Side-chain choices for a minibinder against a DUF982 protein

How do you cover a site that mixes greasy side chains, open backbone and positive charge? That is the problem posed by this DUF982 domain-containing protein from Alphaproteobacteria. A strand edge offers hydrogen bonds, the helix beside it offers nonpolar surface, and arginines sit around them. Any effect on binding described here, like every structure, is a computed prediction rather than a measurement.

Target sequence: MRKLPKPTEQELREGPQAVSFLIANGNARQSCILQTSFPTKVQAQRYLLTNWPAVEKMARDALATGAVEDGQIKLVMP

Starting minibinder, 82 residues: HLVVKEEVRGDLVIFIFSDENEPGKPIMNMGFRFDKKSGLYYPPFISRGSIDIDLNDRNMLMSKKEAKEYALKEVEEILAAQ

Predicted structure:
């Protein structure tokens, strides 16, 4: 199995990592950010790609309720 | 086994991954952009479903061959974690 990635100096300073992503909304793209508990961006990205159906549902529920701040949907890892 | 397909769009090379038993149903894509100054590629995005993650790591320069190998490894890691 693969080894856990080591945090960079910046990741150590920042603490838990967030992942910015786009989700398709018809012909447009909606900017989103997912706050995770992972210490590295790589782990956070892999979580998102592994759990993509649940993350997509969270983003689409937020779109449906108009929960957009400064042009971005802000999500927190469940 | 994964099957990889390469698409070129200007300075962007996209590796498209599918299951060999379902080659018409892409699972994940990983793109790499050519950096003219270095003559190497860096990853601008990775995507799955309707989600597109902006990587934009210009410090991660590699050859096209290395990019394909990197993309395969990353996709395999993600699928193994499911």
């Amino acid at each position: 199995m693969r080894k856990l990635p080591k945090p960079t100096e910046q990741e150590l300073r920042e603490g838990p990592q967030a992942v910015s992503f786009l989700i398709a909304n018809g012909n447009a793209r909606q900017s989103c950010i997912l706050q995770t508990s992972f210490p590295t961006k790589v782990q956070a990205q892999r979580y998102l790609l592994t759990n993509w159906p649940a993350v997509e549902k969270m983003a689409r529920d937020a779109l449906a309720t108009g929960a957009v701040e400064d042009g971005q949907i802000k999500l927190v890892m469940p | 086994h994964l099957v990889v397909k390469e698409e070129v769009r200007g300075d962007l090379v996209i590796f498209i991954f599918s299951d060999e038993n379902e080659p018409g149903k892409p699972i994940m894509n990983m793109g790499f952009r050519f950096d003219k100054k270095s003559g190497l590629y860096y990853p601008p995005f990775i995507s799955r479903g309707s989600i597109d993650i902006d990587l934009n790591d210009r410090n991660m320069l590699m050859s096209k061959k290395e990019a394909k190998e990197y993309a395969l490894k990353e996709v395999e890691e993600i699928l193994a974690a499911q």

At the start, the binder's sixth strand and the loop before it pair with the backbone of target L22 and A24, while its helix lies against target R46 and L49. Each mutant is made from, and compared with, the current lead, meaning the best design up to that point.

1. If you make I51→F in this binder, predicted binding to the target goes down sharply. In the sixth strand, I51 nestles among target F21, L48, W52, V55 and E56, whereas the mutant has no reliable docked position. Phenylalanine is also hydrophobic, so the likely trouble is fitting its rigid ring into that pocket.

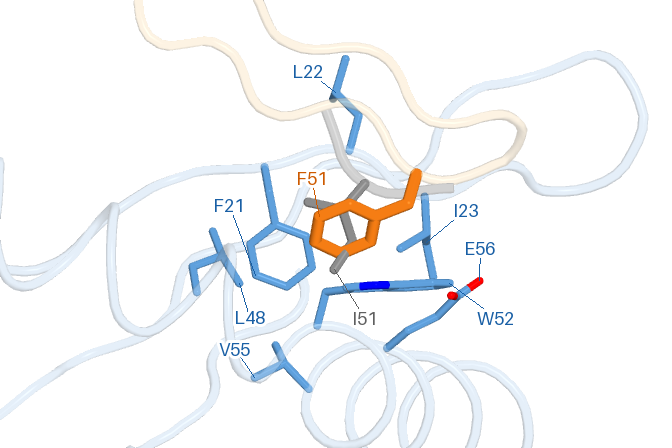
I51→F near target F21, L48, W52 and V55, with the old side chain gray, the new one orange and target residues blue. Here and below, any dashes link polar atoms that lie close in one sampled model; the text goes by what most predictions agree on, which may be fewer bonds.

2. With I51→P and E77→D, the binder likely ranks far below the current lead. I51 fills the pocket and E77, on the binder's helix, forms a salt bridge with target R2; the mutant cannot be placed with confidence. Proline removes a strand's backbone NH and aspartate shortens the acid's reach, so either could be responsible.

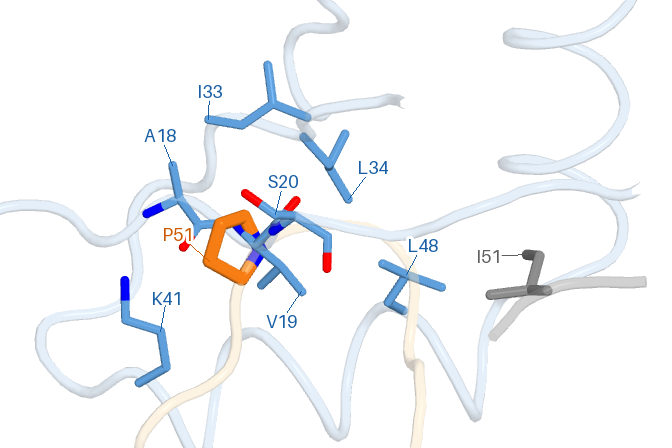
I51→P, with the mutant laid onto the earlier design's pose, and target V19, S20, I33, L34 and L48.

3. The predicted effect of I51→V on affinity is detrimental. Valine still touches target L48 and W52 and picks up L49, but gives up F21, V55 and E56. The binder shifts: its R48 and S50 find new contacts, while S50 loses hydrogen bonds to target A24 and E56, and binder M28 leaves target L49. Being one carbon short seems enough to reseat the interface, and I51 stays.

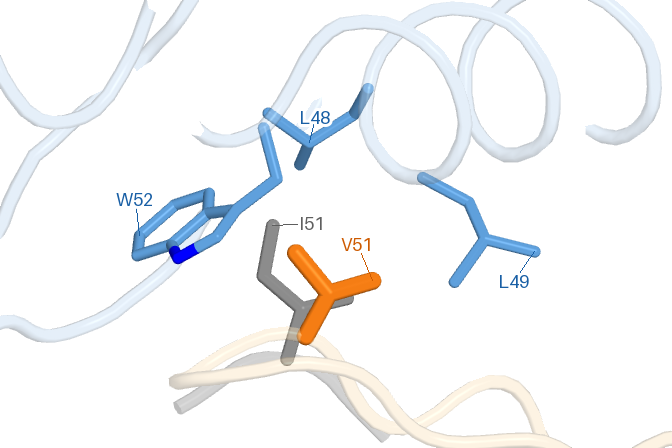
I51→V beside target L48, L49 and W52, with the old binder laid onto the new pose.

4. Make I78→M, and modelled binding drops steeply. I78 projects from the binder's helix onto target R46 and L49, and with methionine no convincing complex emerges. A long, flexible chain may suit this spot less well than a compact, branched one.

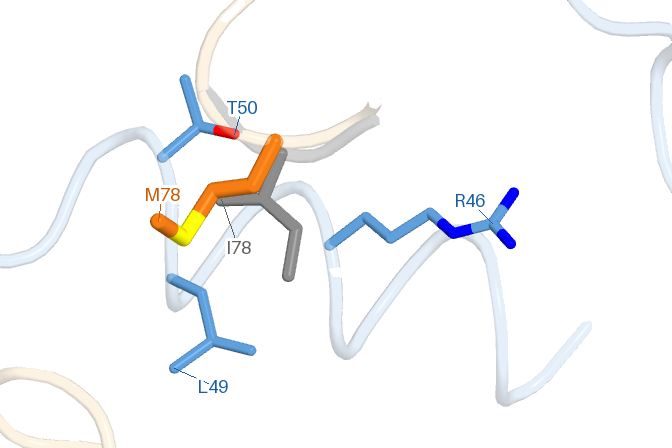
I78→M beside target R46, L49 and T50, with the mutant laid onto the earlier design's pose.

5. With D54→L, the binder likely ranks above the current lead. D54, in the sixth strand, only grazes target S20. Leucine rests against target S20 and L22, and its backbone hydrogen-bonds to that of S20. The nonpolar side chain plausibly helps the two strands pair over a longer stretch. L54 is carried forward.

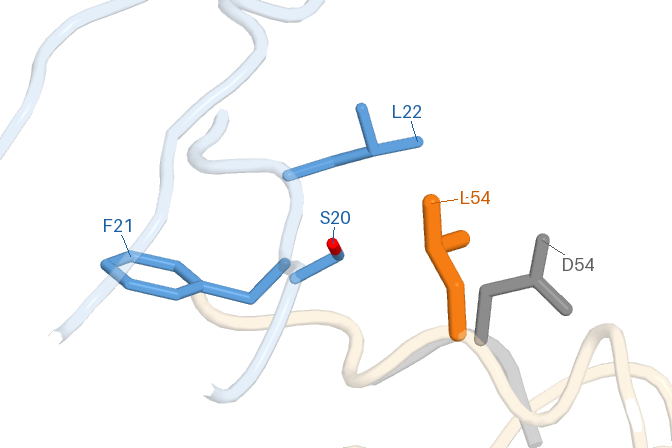
D54→L alongside target S20, F21 and L22.

6. The expected effect of K73→E on affinity is strongly detrimental. K73 sits on the binder's helix with no lasting target contact, yet the mutant has no dependable binding mode. The contacts don't explain this, although another acid next to binder E74 and E77 might unsettle the helix.

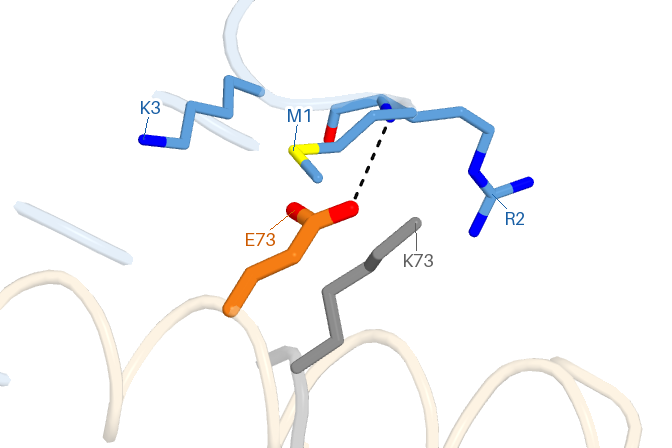
K73→E with target M1, R2 and K3.

7. If you make D52→E and I53→V together, predicted binding goes up. Both are in the sixth strand. E52 keeps the backbone hydrogen bond to target L22 and the salt bridge to target R29, and its longer chain now also leans on L22. V53 holds on to target L48 and L49 but lacks isoleucine's contacts with target V19 and Q45. The gain could come from the extra packing, an easier fit for valine, or both. The pair joins L54 in the current lead.

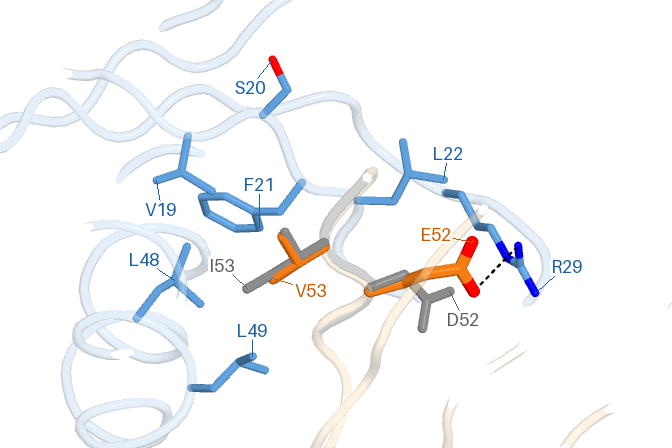
D52→E and I53→V with target V19, L22, R29, L48 and L49.

8. With I78→L, the binder is expected to rank below the current lead. In that design I78 touches only target L49. Leucine reaches target R46 too, but binder L54 loses its packing against target S20. Moving the side chain's branch point outward may disturb the fit elsewhere, so an added local contact is no guarantee of improvement.

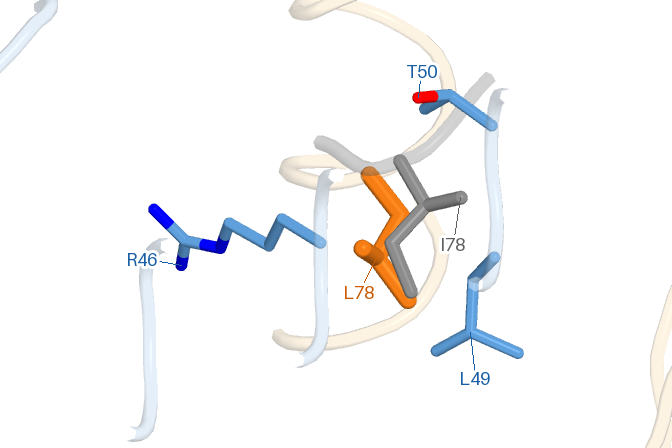
I78→L against target R46, L49 and T50.

9. The computed effect of I51→A on affinity is severely detrimental. Isoleucine spans the pocket from target F21 to W52 and V55, and the alanine mutant finds no well-defined place on the target. A lone methyl group presumably leaves most of that space empty.

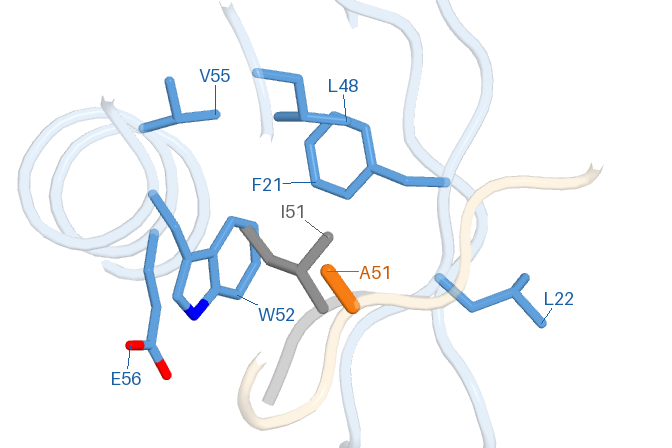
I51→A among target F21, L48, W52, V55 and E56.

10. Make S50→M, and predicted binding falls a long way. From the loop before the sixth strand, S50 pairs with the backbone of target A24 and hydrogen-bonds to target E56 and R60. With methionine, the docking becomes uncertain. Replacing a small hydroxyl with a long nonpolar chain probably crowds this polar corner as well as costing hydrogen bonds.

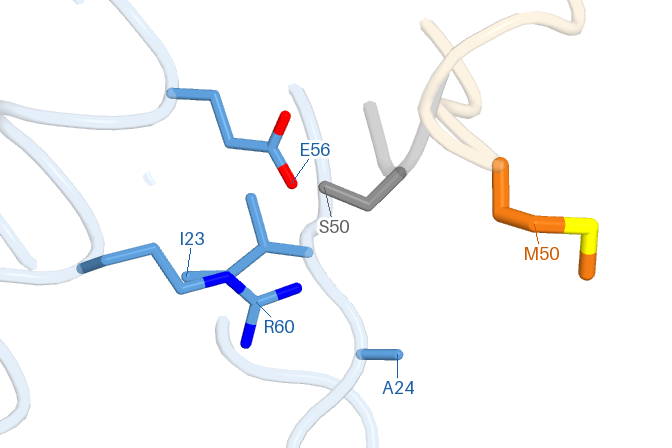
S50→M near target I23, A24, E56 and R60.

11. With G49→Y and E52→I, the binder likely ranks well below the current lead. Loop residue G49 just brushes target W52 and E56, while binder E52 engages target L22 and R29. No trustworthy complex is obtained for the mutant. Tyrosine may be too bulky for the turn, and isoleucine cannot form the salt bridge, but their effects can't be separated here.

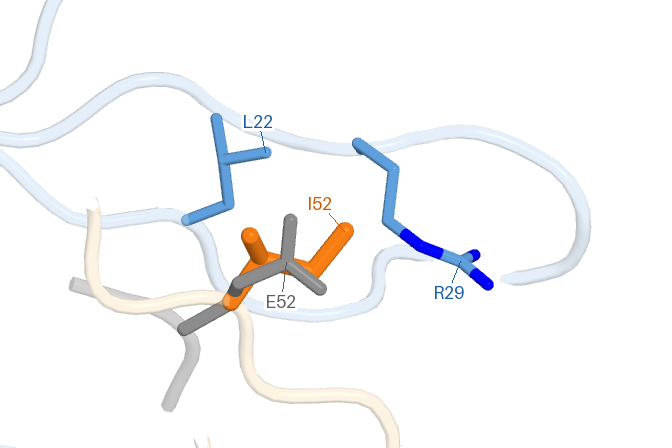
E52→I next to target L22 and R29.

12. The predicted effect of I51→N on affinity is heavily detrimental. Isoleucine's mostly nonpolar contacts give way to an unresolved binding mode. Asparagine is not much smaller, but its amide needs hydrogen-bond partners, which target F21, L48 and V55 are poorly equipped to supply with their side chains.

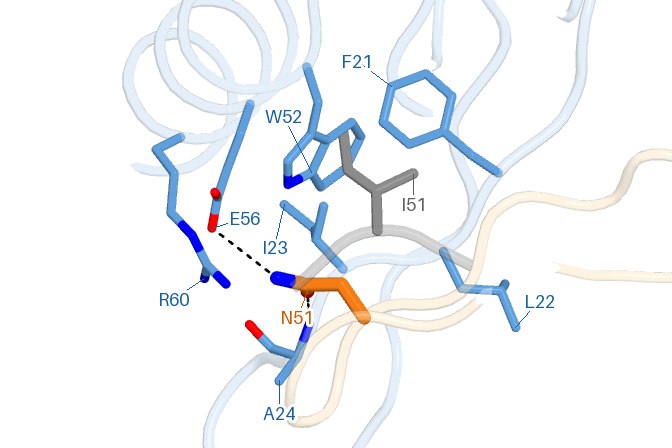
I51→N with target F21, I23, W52, E56 and R60.

13. If you make I78→V, modelled binding goes up. Where isoleucine touches target L49 alone, valine meets both R46 and L49, and its backbone hydrogen-bonds to target T50. Farther off, binder D57 settles against target K41, and binder D57 and R58 both hydrogen-bond to target Q45, though binder S50 loses its backbone bond to target E56. The smaller beta-branched side chain may let the helix seat more closely. V78 becomes part of the current lead.

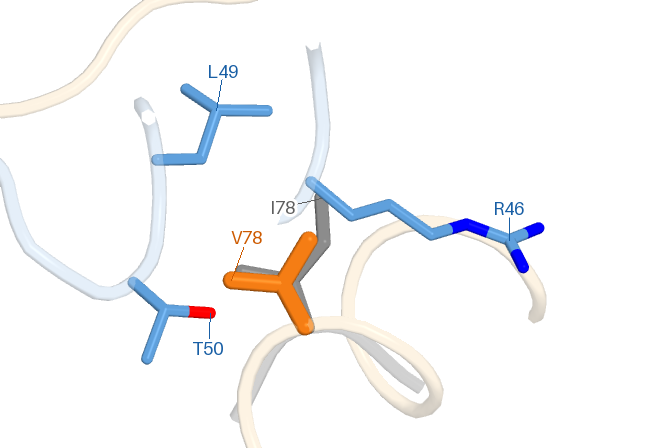
I78→V facing target R46, L49 and T50.

14. With G24→N, the binder is predicted to rank far below the current lead. G24 lies in a binder loop with no consistent target contact, and the mutant cannot be docked reliably. The contacts offer no explanation; perhaps the loop needs glycine's backbone freedom.

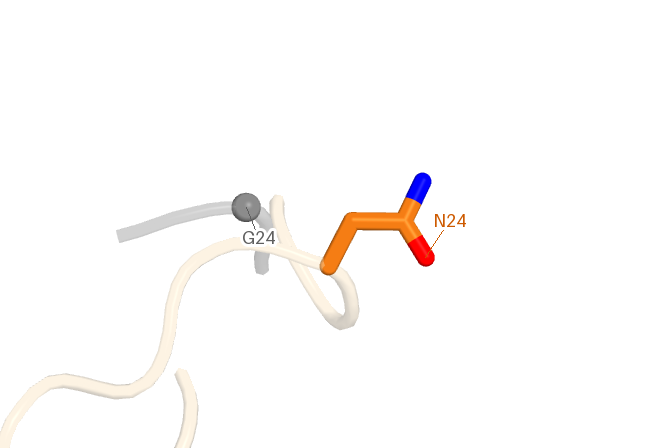
G24→N, with no target residue close enough to be drawn.

15. The expected effect of E77→R on affinity is strongly detrimental. In the current lead, E77 forms salt bridges with both target R2 and R46. Arginine still touches R46, but puts positive charge beside positive charge. Binder V53 also loses target Q45, and binder D57 loses target K41 and Q45. Trading attraction for repulsion is the likely cause.

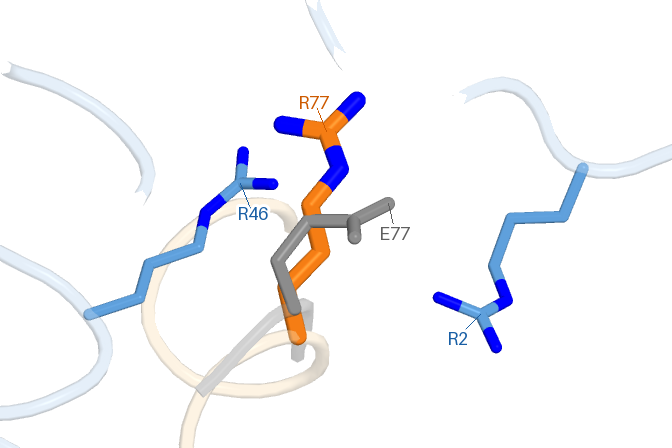
E77→R with target R2 and R46.

16. Make V53→L and A81→H, and computed binding goes down sharply. V53 lies against target Q45, L48 and L49, while A81, at the end of the binder's helix, scarcely reaches target T50. The mutant has no settled position on the target. Both mutations add bulk facing the target's helix, and either might crowd it.

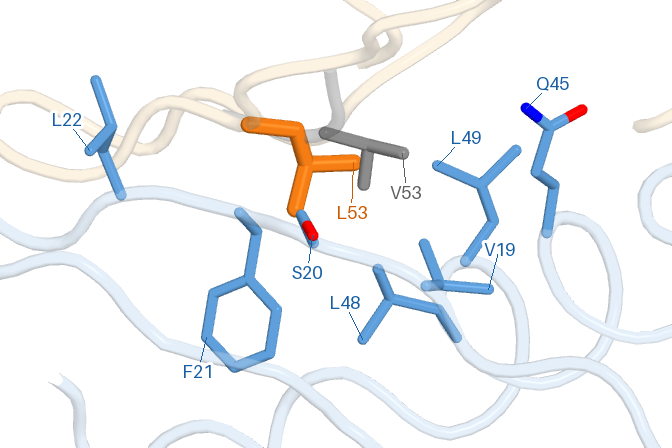
V53→L among target V19, F21, Q45, L48 and L49.

17. With I51→L, the binder likely ranks far below the current lead. Isoleucine's fit among target F21, L48, W52, V55 and E56 is replaced by no clear bound arrangement. Leucine has the same atoms and similar hydrophobicity, which points to shape, and possibly to isoleucine's greater preference for strands.

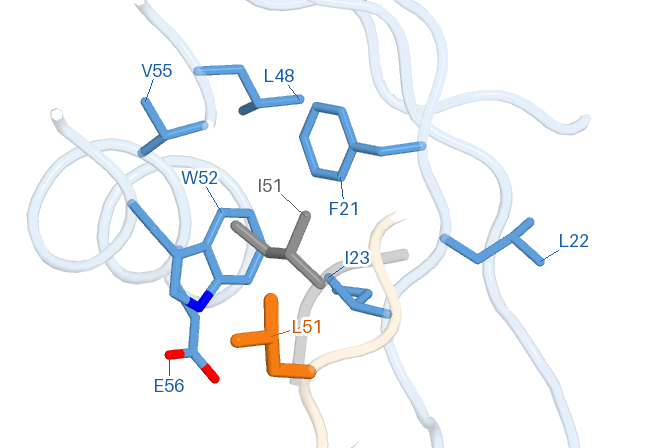
I51→L amid target F21, L48, W52, V55 and E56.

18. The predicted effect of R48→V plus R58→E on affinity is very detrimental. In the binder's fifth strand, R48 lies along target L49 and W52 and hydrogen-bonds to the L49 backbone; valine keeps only the W52 contact. Loop residue R58 bonds to target Q45 while sitting near the like charge of target R46, and glutamate makes no stable contact. Binder S50 and A81 gain contacts, but binder I51 loses target L48 and W52, and binder M28 loses target L49. Losing either arginine could be what loosens this packing.

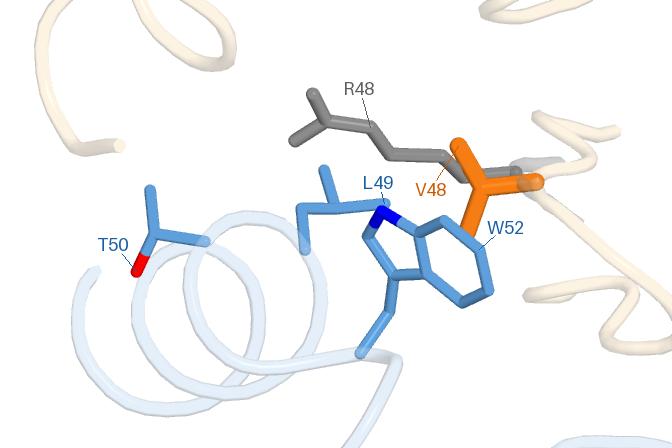
R48→V beside target L49, T50 and W52.

19. If you make L55→N, predicted binding drops steeply. L55, in the loop after the sixth strand, rests on target Q45, and the mutant yields no credible docking. Although glutamine is polar, its methylene groups offer nonpolar surface, which leucine may cover better than asparagine does.

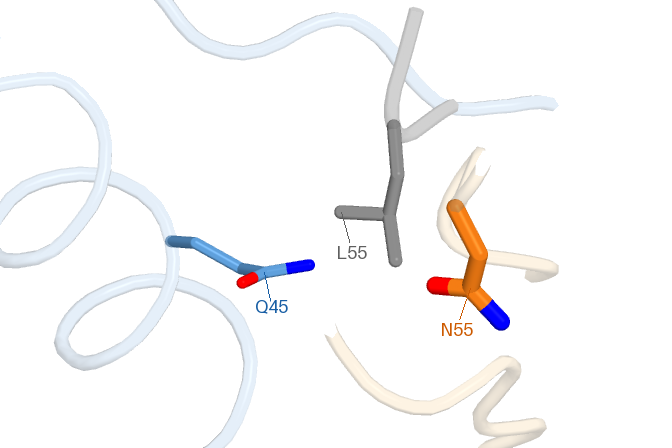
L55→N next to target Q45.

The best design overall is mutant 13, which carries D52→E, I53→V, D54→L and I78→V. It is predicted to bind far better than the start, and its interface is modelled with confidence.

Final sequence: HLVVKEEVRGDLVIFIFSDENEPGKPIMNMGFRFDKKSGLYYPPFISRGSIEVLLNDRNMLMSKKEAKEYALKEVEEVLAAQ

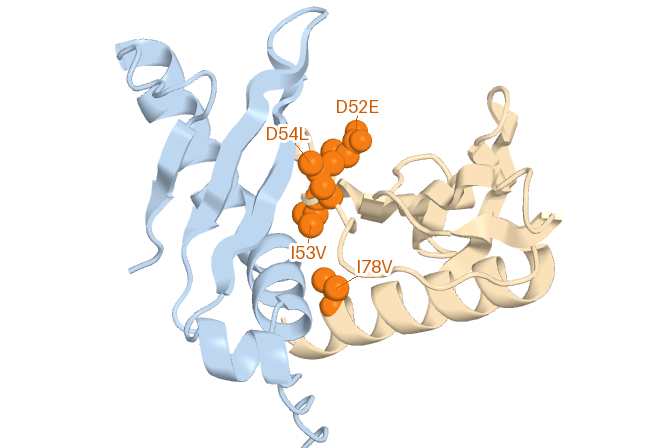
The whole final complex, with the target pale blue, the binder pale orange and the side chains that differ from the start as orange spheres.

So what does this target want? The predictions favor a binder strand and adjoining loop that pair with the backbone of target S20, L22 and A24, with isoleucine at binder position 51 filling the pocket around target F21, L48, W52 and V55. Along that strand they favor leucine at 54, covering target S20 and L22, and glutamate at 52 with valine at 53, a benefit seen only as a pair. On either side, the best design keeps a small hydrogen-bonding S50 and a nonpolar L55, while its M28, I46 and R48 gather around target L49.

On the binder's helix, the predictions favor compact, beta-branched valine at 78 and an acid at 77 facing target R2 and R46, with binder E74 also pairing with R46.

They argue against larger, smaller, polar or differently branched residues at binder position 51, methionine at 50, asparagine at 55, leucine or methionine at 78, and positive charge at 77. They also favor keeping binder G24 and K73: neither steadily touches the target, yet the one replacement tried at each carries a large predicted cost.